The target is the GpW protein from Alphaproteobacteria, with this sequence: MADLATLIARRDALEGQMAAGVLTVEHDGKRVTYRNMAEMEAALSRLNRAIASASGTARVYTVRISTTKGL

The starting binder is a nanobody, numbered sequentially along its chain like the target: QVQLVESGGGSVQAGGSLRLSCAASGKISSFSVVGWFRQAPGKEREGVAALIVSSRRGYYADSVKGRFTVSLDNAKNTVYLQMNSLKPEDTALYYCAARPRGSYYNSGRGGYAYWGQGTQVTVSA

In silico complex, binder last:
Amino acid sequence: MADLATLIARRDALEGQMAAGVLTVEHDGKRVTYRNMAEMEAALSRLNRAIASASGTARVYTVRISTTKGL
Amino acid sequence: QVQLVESGGGSVQAGGSLRLSCAASGKISSFSVVGWFRQAPGKEREGVAALIVSSRRGYYADSVKGRFTVSLDNAKNTVYLQMNSLKPEDTALYYCAARPRGSYYNSGRGGYAYWGQGTQVTVSA
Repeated sequence: MADLATLIARRDALEGQMAAGVLTVEHDGKRVTYRNMAEMEAALSRLNRAIASASGTARVYTVRISTTKGL
Repeated sequence: QVQLVESGGGSVQAGGSLRLSCAASGKISSFSVVGWFRQAPGKEREGVAALIVSSRRGYYADSVKGRFTVSLDNAKNTVYLQMNSLKPEDTALYYCAARPRGSYYNSGRGGYAYWGQGTQVTVSA
């Protein structure tokens, strides 16, 4: 399960290598090499969407749910 | 073509602060990364800081981490480098550079297609 903290750590690792202009990212003992910066940008975009979903999911987790069956 | 213009350089005593500006002729949102580089006489150019434009997050060389901060002002279409606690070792010609979004560039220069002319920073002991 990719929790928010894990997604943020992956994003930080990817962004750090993008900032350095390096196509290889090492994280959690895994090494990923991208073909070019556009592929790194696409991966970053996917991570940011996952982070947004995990943040929104965490807030939704506290929503009370009403059901008519109890009535 | 995109033009980048640095400003804000000057002379300052050790421990002082300066803020560099990088103004772009095109929208900064068209870039994926805006970086700051420096080159002292007789040395190779080195990366100092980089802003990931989509996230507004800054990344820093170890030698400047905690002292320098990169930021974006969308209203002014300008990226800043705030330099605090300056040291004589920070003396250099400072450049901003930008990487366009969607770059297929894989060079050791990190895909920076646009470069400014540089602004001099001199830190006296």

All structures and effects described here come from a predictive model, not from measurement, and real binding may differ.

With the starting nanobody as the baseline, what happens on changing Ser55 to Gly and Tyr59 to Phe in CDR2, and Pro100 to Asp in CDR3?

Result: The modelled interface deteriorates, and the mutant cannot be placed reliably. The binder's Ser55 and Tyr59 hydrogen bond to the target's Glu15, and both replacements remove a hydroxyl. Asp100 puts an acid where proline grazes the target's Glu41. Any of these could contribute, but none is tested alone.

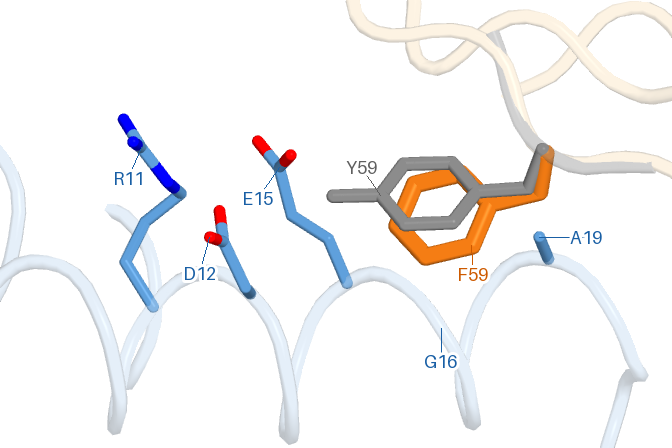
Tyr59 to Phe, overlaid on the earlier pose near the target's Glu15, Gly16 and Ala19, with the old side chain gray, the new one orange and target residues blue. Here and below, any dashes link polar atoms that lie close in one sampled model; the description keeps to bonds found in a majority of the models.

How does the binder respond to Ile52 to Thr and Arg57 to Lys, both in CDR2?

Result: The pair is expected to hurt, and no dependable pose emerges. In the baseline, Ile52 packs against the target's Glu15 and Ala19, while Arg57 forms a salt bridge with Glu15. Threonine offers less nonpolar surface, and lysine keeps the charge but lacks arginine's broad guanidinium group. Either loss might matter.

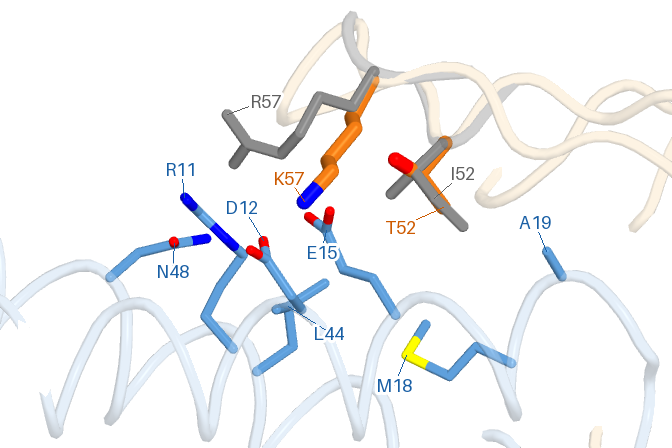
Ile52 to Thr and Arg57 to Lys, overlaid on the earlier pose near the target's Arg11, Glu15 and Ala19.

What follows from Ser32 to Tyr in CDR1 together with Tyr59 to Trp in CDR2?

Result: The modelled interface improves greatly, and this mutant becomes the baseline. Ser32 hydrogen bonds to the target's Glu41, whereas Tyr32 lies against both Glu41 and Met37. Trp59 keeps tyrosine's packing on the target's Glu15 and Gly16, without its Glu15 hydrogen bond or Ala19 contact.

The pose also shifts. The binder's Arg101 gains a salt bridge with Glu41, Arg57 packs on Glu15, and Val33 takes over Ala19 from Ala50 and Ile52, while Ser55 loses its bond to Glu15. Broader aromatic packing and the new charge pair plausibly outweigh the lost hydrogen bonds, though the credit cannot be divided between the replacements.

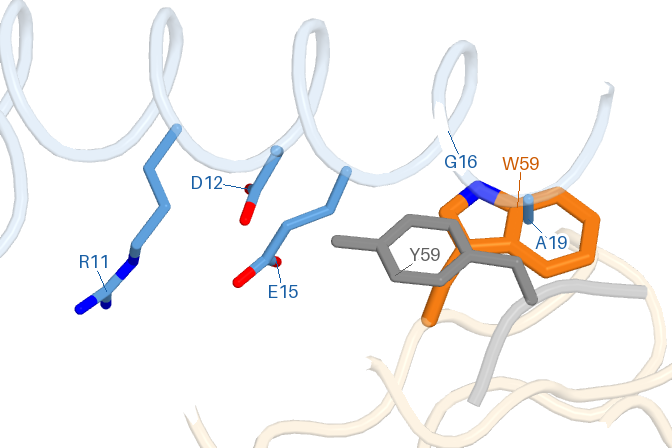
Tyr59 to Trp beside the target's Glu15, Gly16 and Ala19.

What is the effect of Asn106 to Tyr in CDR3?

Result: This replacement is predicted to hurt. The binder's Asn106 rests on the target's Asn36 and hydrogen bonds to the backbone of Met37 and Ala38, while tyrosine makes no lasting contact. The small amide probably suits that stretch of backbone better than a ring. New bonds from the binder's Tyr32 to the Ala38 backbone and from Ser54 to Glu41 do not compensate.

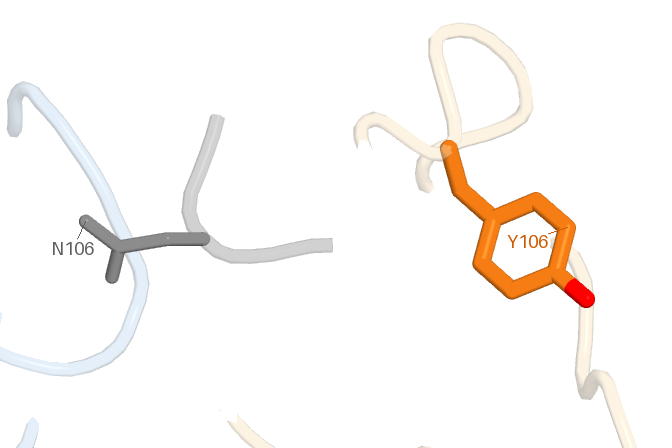
Asn106 to Tyr, with the old binder overlaid on the new pose and no target residue near enough to draw.

How does a mutant fare with Gly58 to Asp in CDR2, plus Gly108 to Arg and Tyr112 to Gln in CDR3?

Result: The modelled interface deteriorates sharply, leaving the pose uncertain. The binder's Gly58 only brushes the target's Glu15, and Gly108 brushes Gly21, Leu23 and Met37. Charged side chains could crowd these spots or strain the loops. Glutamine may also fail to reproduce Tyr112's hydrogen bond to the target's Ala19 backbone.

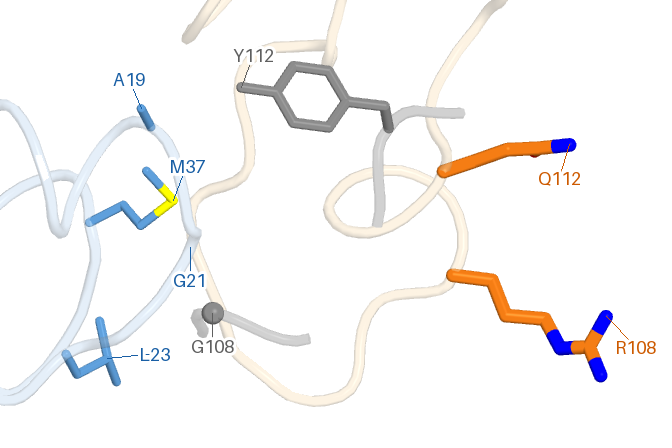
Gly108 to Arg and Tyr112 to Gln, overlaid on the earlier pose near the target's Ala19, Gly21, Leu23 and Met37.

What comes of Trp59 to Lys in CDR2, with Arg101 to Asn and Asn106 to Gln in CDR3?

Result: A large deterioration is predicted. Lys59 forms salt bridges with the target's Asp12 and Glu15, but gives up tryptophan's packing on Gly16. Asn101 loses the salt bridge to the target's Glu41, and Gln106 keeps none of asparagine's backbone bonds. Attractive new charge pairs in CDR2 apparently cannot offset these combined losses.

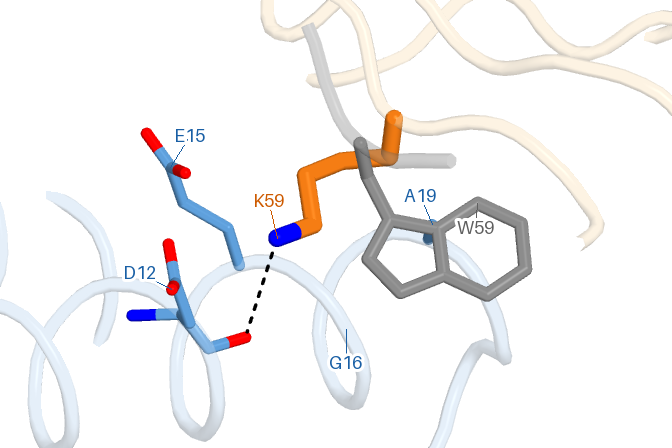
Trp59 to Lys near the target's Asp12, Glu15 and Gly16.

Where do Tyr32 to Phe in CDR1, Ser54 to Asp in CDR2 and Tyr105 to Asn in CDR3 leave the design?

Result: They are expected to hurt badly, and the model finds no convincing arrangement. The binder's Ser54 sits against the target's Glu41, so aspartate there could bring like charges together. Phenylalanine retains the ring that packs on the target's Met37 and Glu41, and Tyr105 hardly reaches Met37. Repulsion is a reasonable suspect, but it is not isolated.

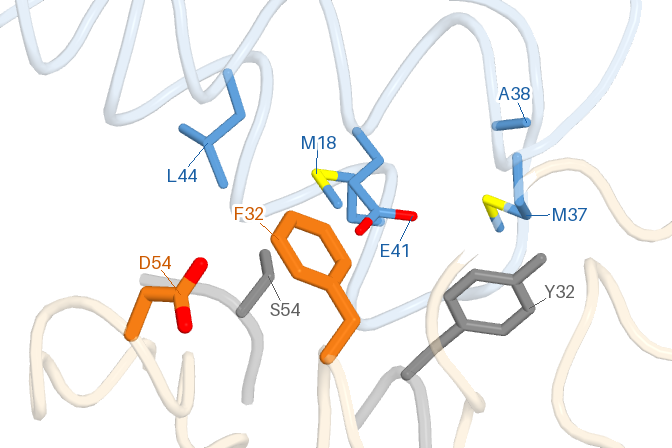
Tyr32 to Phe and Ser54 to Asp near the target's Met37, Ala38 and Glu41.

What do Asn106 to Asp, Ser107 to Met and Gly108 to Ser do in CDR3?

Result: The modelled interface deteriorates. Asp106 only skims the target's Asn36, Met37 and Ala38, perhaps because its side chain cannot donate hydrogen bonds as asparagine's does. Met107 just reaches the target's Asn36 instead of Leu23, and Ser108 loses glycine's faint contacts. The loop seems to loosen, although the binder's Tyr32 gains packing on Ala38 and Ala50 displaces Val33 at Ala19.

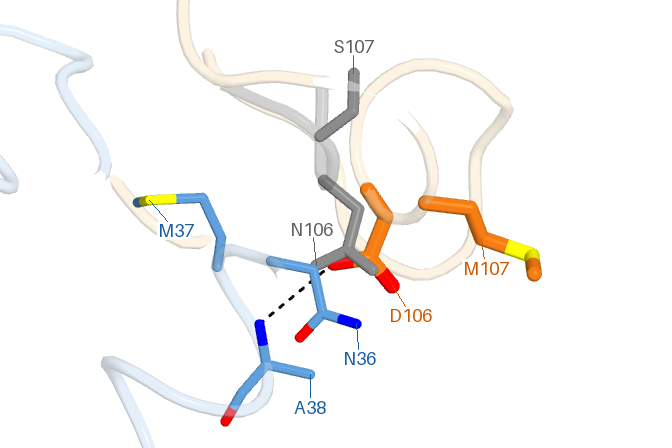
Asn106 to Asp and Ser107 to Met near the target's Asn36, Met37 and Ala38.

How does Ser54 to Phe in CDR2 perform alone?

Result: It is expected to hurt. Serine packs on the target's Glu41, and phenylalanine keeps that contact while extending to Ser45. The contacts do not explain the setback, a reminder that covering more surface need not improve a prediction.

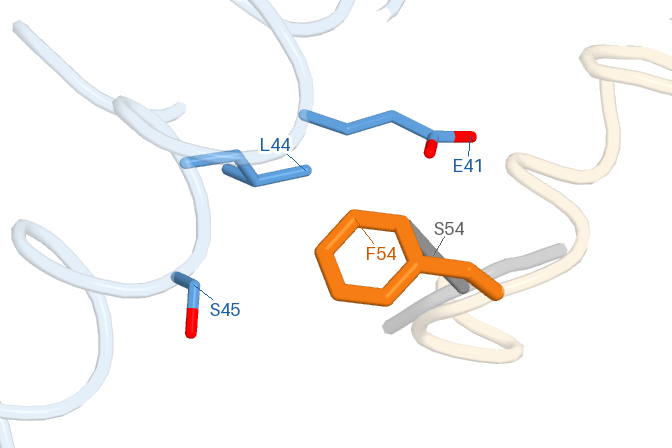
Ser54 to Phe beside the target's Glu41, Leu44 and Ser45.

And what if Ser54 to Phe is combined with Asn106 to Asp?

Result: Relative to the baseline, the modelled interface deteriorates again. Phe54 lies on the target's Glu41 and Ser45 as before. Asp106 retains the backbone-to-backbone bond with the target's Met37, but loses asparagine's other bonds and its packing on Asn36, which may be a cost while this loop engages the target.

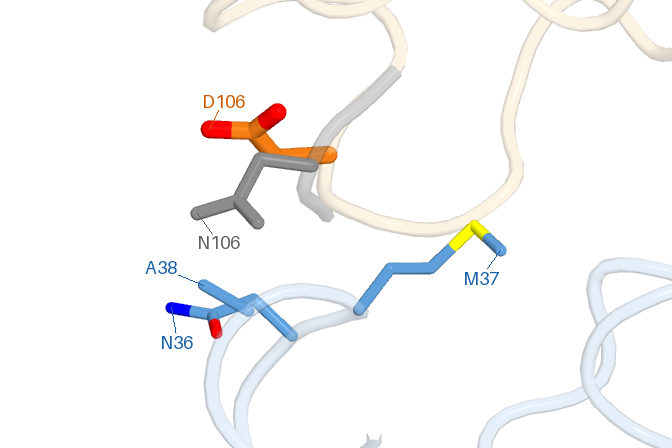
Asn106 to Asp near the target's Asn36, Met37 and Ala38.

What is the outcome of Gly58 to Tyr in CDR2, with Tyr105 to Phe and Ser107 to Tyr in CDR3?

Result: These replacements are predicted to hurt severely, and no trustworthy pose remains. The original residues make only glancing contact, with the target's Glu15, Met37 and Leu23 respectively, so lost contacts explain little. Large rings in place of glycine and serine may disturb the loop shapes.

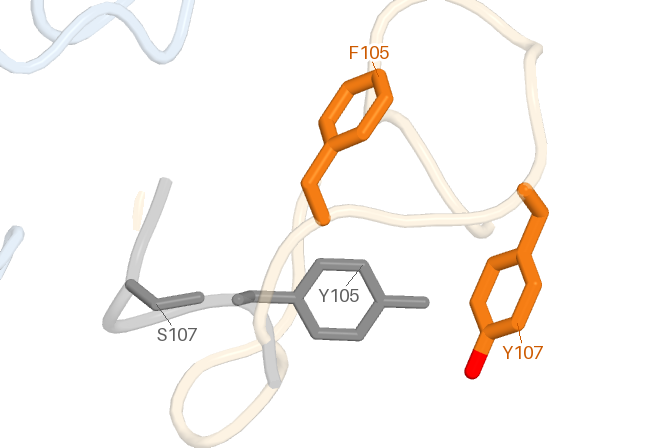
Ser107 to Tyr and Tyr105 to Phe, overlaid on the earlier pose, with no target residue close enough to show.

What does Arg99 to Gln in CDR3 do?

Result: It is expected to help, and the mutant becomes the baseline. Arg99 packs on the target's Met37 and hydrogen bonds to the Ala20 backbone, whereas the shorter, neutral glutamine bonds to the Met18 backbone. Its amide may let the neighbouring loops settle better: the binder's Val33 moves from Ala19 to Met18, Ala50 regains Ala19, and Tyr32 adds Ala38. Meanwhile the binder's Asn106 loses its packing on Asn36 and its backbone pairing with Met37.

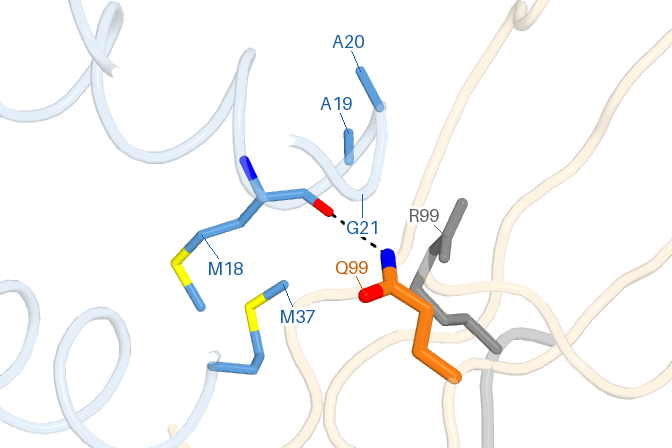
Arg99 to Gln near the target's Met18, Ala20 and Met37.

How does Val33 to Met in CDR1 affect the design?

Result: The modelled interface deteriorates markedly. Valine packs on the target's Met18, and methionine reaches Ala19 as well, but the binder's Ile52 loses its own contact with Met18. The longer chain probably crowds a spot that compact valine shares with its neighbour.

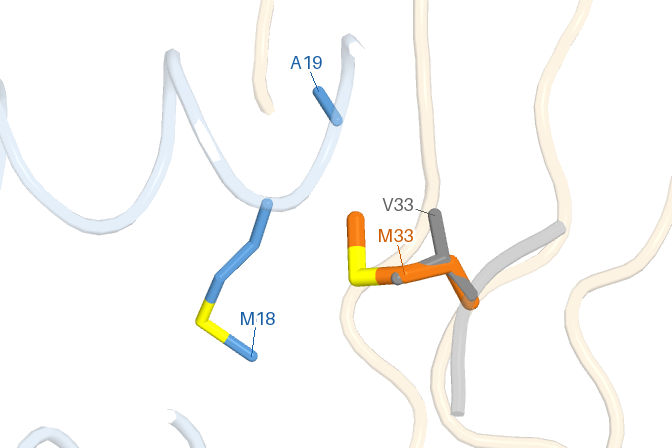
Val33 to Met beside the target's Met18 and Ala19.

What happens with Ser54 to Phe in CDR2, plus Asn106 to Asp and Arg109 to Lys in CDR3?

Result: The modelled interface improves, and all three replacements enter the baseline. Phe54 gives up serine's hydrogen bond to the target's Glu41 but packs on Glu41, Ser45 and now Leu44, a natural nonpolar partner for a ring. Binder positions 106 and 109 have no stable target contact before or after.

The first two replacements were unfavorable together earlier. With Gln99 present, the ring may sit better, and Asn106 has no bonds left to lose. Lys109 is also new, however, so the cause remains uncertain.

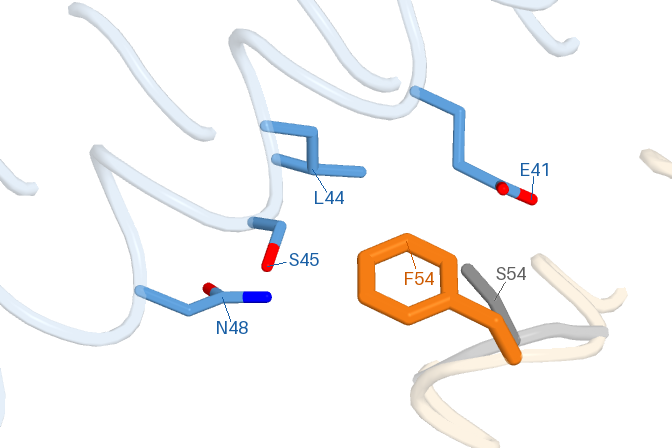
Ser54 to Phe near the target's Glu41, Leu44, Ser45 and Asn48.

What is predicted for Phe54 to Ser in CDR2 with Gln99 to Glu in CDR3?

Result: The pair is expected to hurt considerably. Ser54 recovers its hydrogen bond to the target's Glu41 but leaves Leu44 and Ser45. Glu99 rests on the target's Met37 and loses the Met18 backbone bond, plausibly because a carboxylate cannot donate to a carbonyl. The binder's Val33 also slips off Met18.

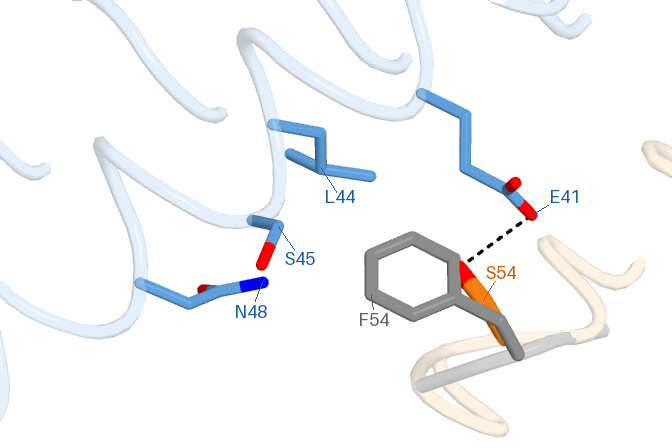
Phe54 to Ser near the target's Glu41, Leu44 and Ser45.

How do Tyr32 to Phe in CDR1 and Trp59 to Val in CDR2 compare with the baseline?

Result: The modelled interface deteriorates and the pose moves. Phe32 preserves tyrosine's packing on the target's Met37, Ala38 and Glu41. Val59 touches the target's Glu15 and Ala19 but misses Gly16, which tryptophan also covers. Glycine leaves the helix backbone exposed to a flat ring, so losing tryptophan seems the likelier cause, though it is not tested separately.

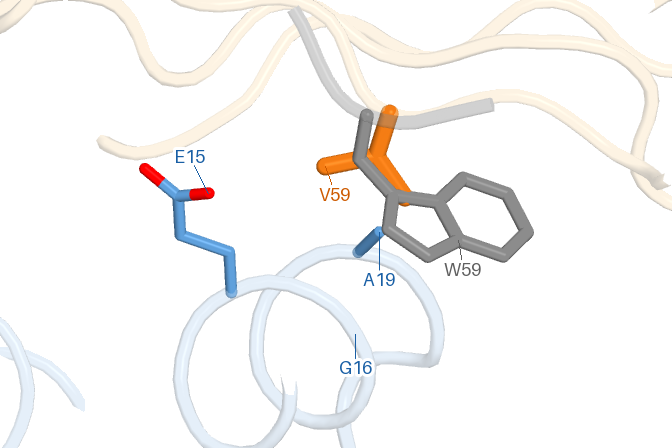
Trp59 to Val beside the target's Glu15, Gly16 and Ala19.

What follows from Arg57 to Tyr in CDR2, with Arg101 to Leu and Tyr105 to Gln in CDR3?

Result: A steep deterioration is predicted, with no credible placement of the binder. The binder's Arg57 and Arg101 form salt bridges with the target's Glu15 and Glu41, while Tyr105 has no consistent contact. Neutral replacements cannot make those charge pairs, a loss that probably outweighs any relief of repulsion between Arg57 and the target's Arg11.

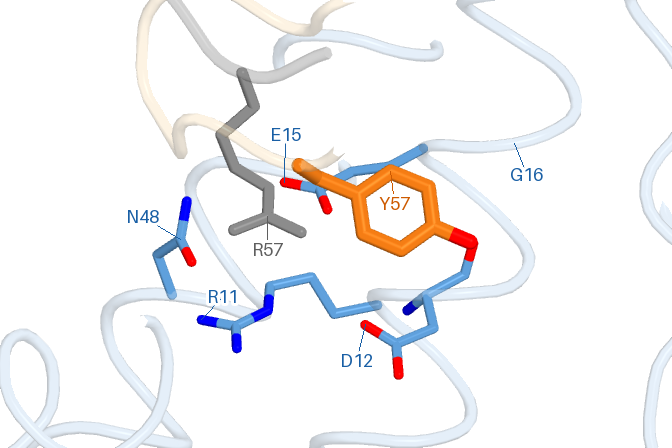
Arg57 to Tyr, overlaid on the earlier pose near the target's Arg11, Asp12 and Glu15.

What is the effect of Tyr32 to Pro in CDR1 and Gln99 to Val in CDR3?

Result: The modelled interface deteriorates greatly. Pro32 still meets the target's Met37 and Glu41 but loses Ala38. Val99 packs on Met37 and has no polar group to bond to the target's Met18 backbone. The pose shifts, taking the binder's Trp59 off Gly16, and a new backbone bond between its Arg101 and Ala38 does not make up the difference.

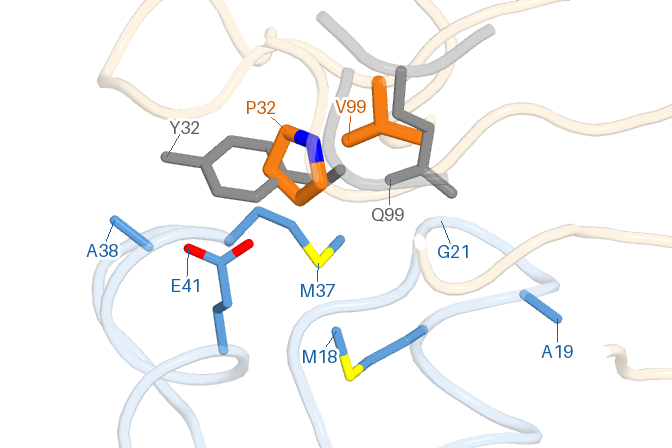
Tyr32 to Pro and Gln99 to Val near the target's Met18, Met37, Ala38 and Glu41.

The best design overall carries Ser32 to Tyr, Ser54 to Phe, Tyr59 to Trp, Arg99 to Gln, Asn106 to Asp and Arg109 to Lys. Its interface is confidently modelled and is predicted to be far better than the starting one.

Its sequence is: QVQLVESGGGSVQAGGSLRLSCAASGKISSFYVVGWFRQAPGKEREGVAALIVFSRRGWYADSVKGRFTVSLDNAKNTVYLQMNSLKPEDTALYYCAAQPRGSYYDSGKGGYAYWGQGTQVTVSA

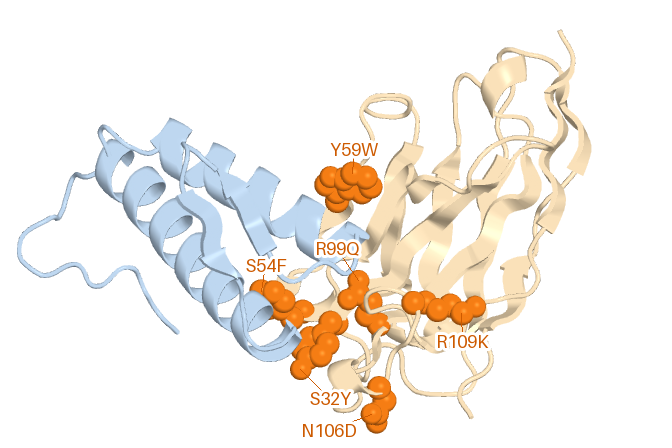
The whole final complex, with the target pale blue, the binder pale orange and side chains that differ from the start as orange spheres.

The predictions favor a binder that lays aromatic rings across two helical stretches of GpW: Trp59 over the target's Glu15, Gly16 and Ala19, and Tyr32 over Met37, Ala38 and Glu41. Phe54 extends this to Leu44 and Ser45, but is favored only alongside Gln99, Asp106 and Lys109. The target's Met18 and Ala19 suit compact nonpolar partners, namely Val33, Ala50 and Ile52, with Gln99 and Tyr112 hydrogen bonding to their backbone. Arg57 and Arg101 supply positive charges for the target's Glu15 and Glu41.

The clearest replacement to avoid is the longer methionine at binder position 33. Evidence from combined replacements also argues against acids at 54 or 99, losing the amide at 99, removing the rings at 32 or 59, neutralizing either arginine, and adding side chains at Gly58 or Gly108.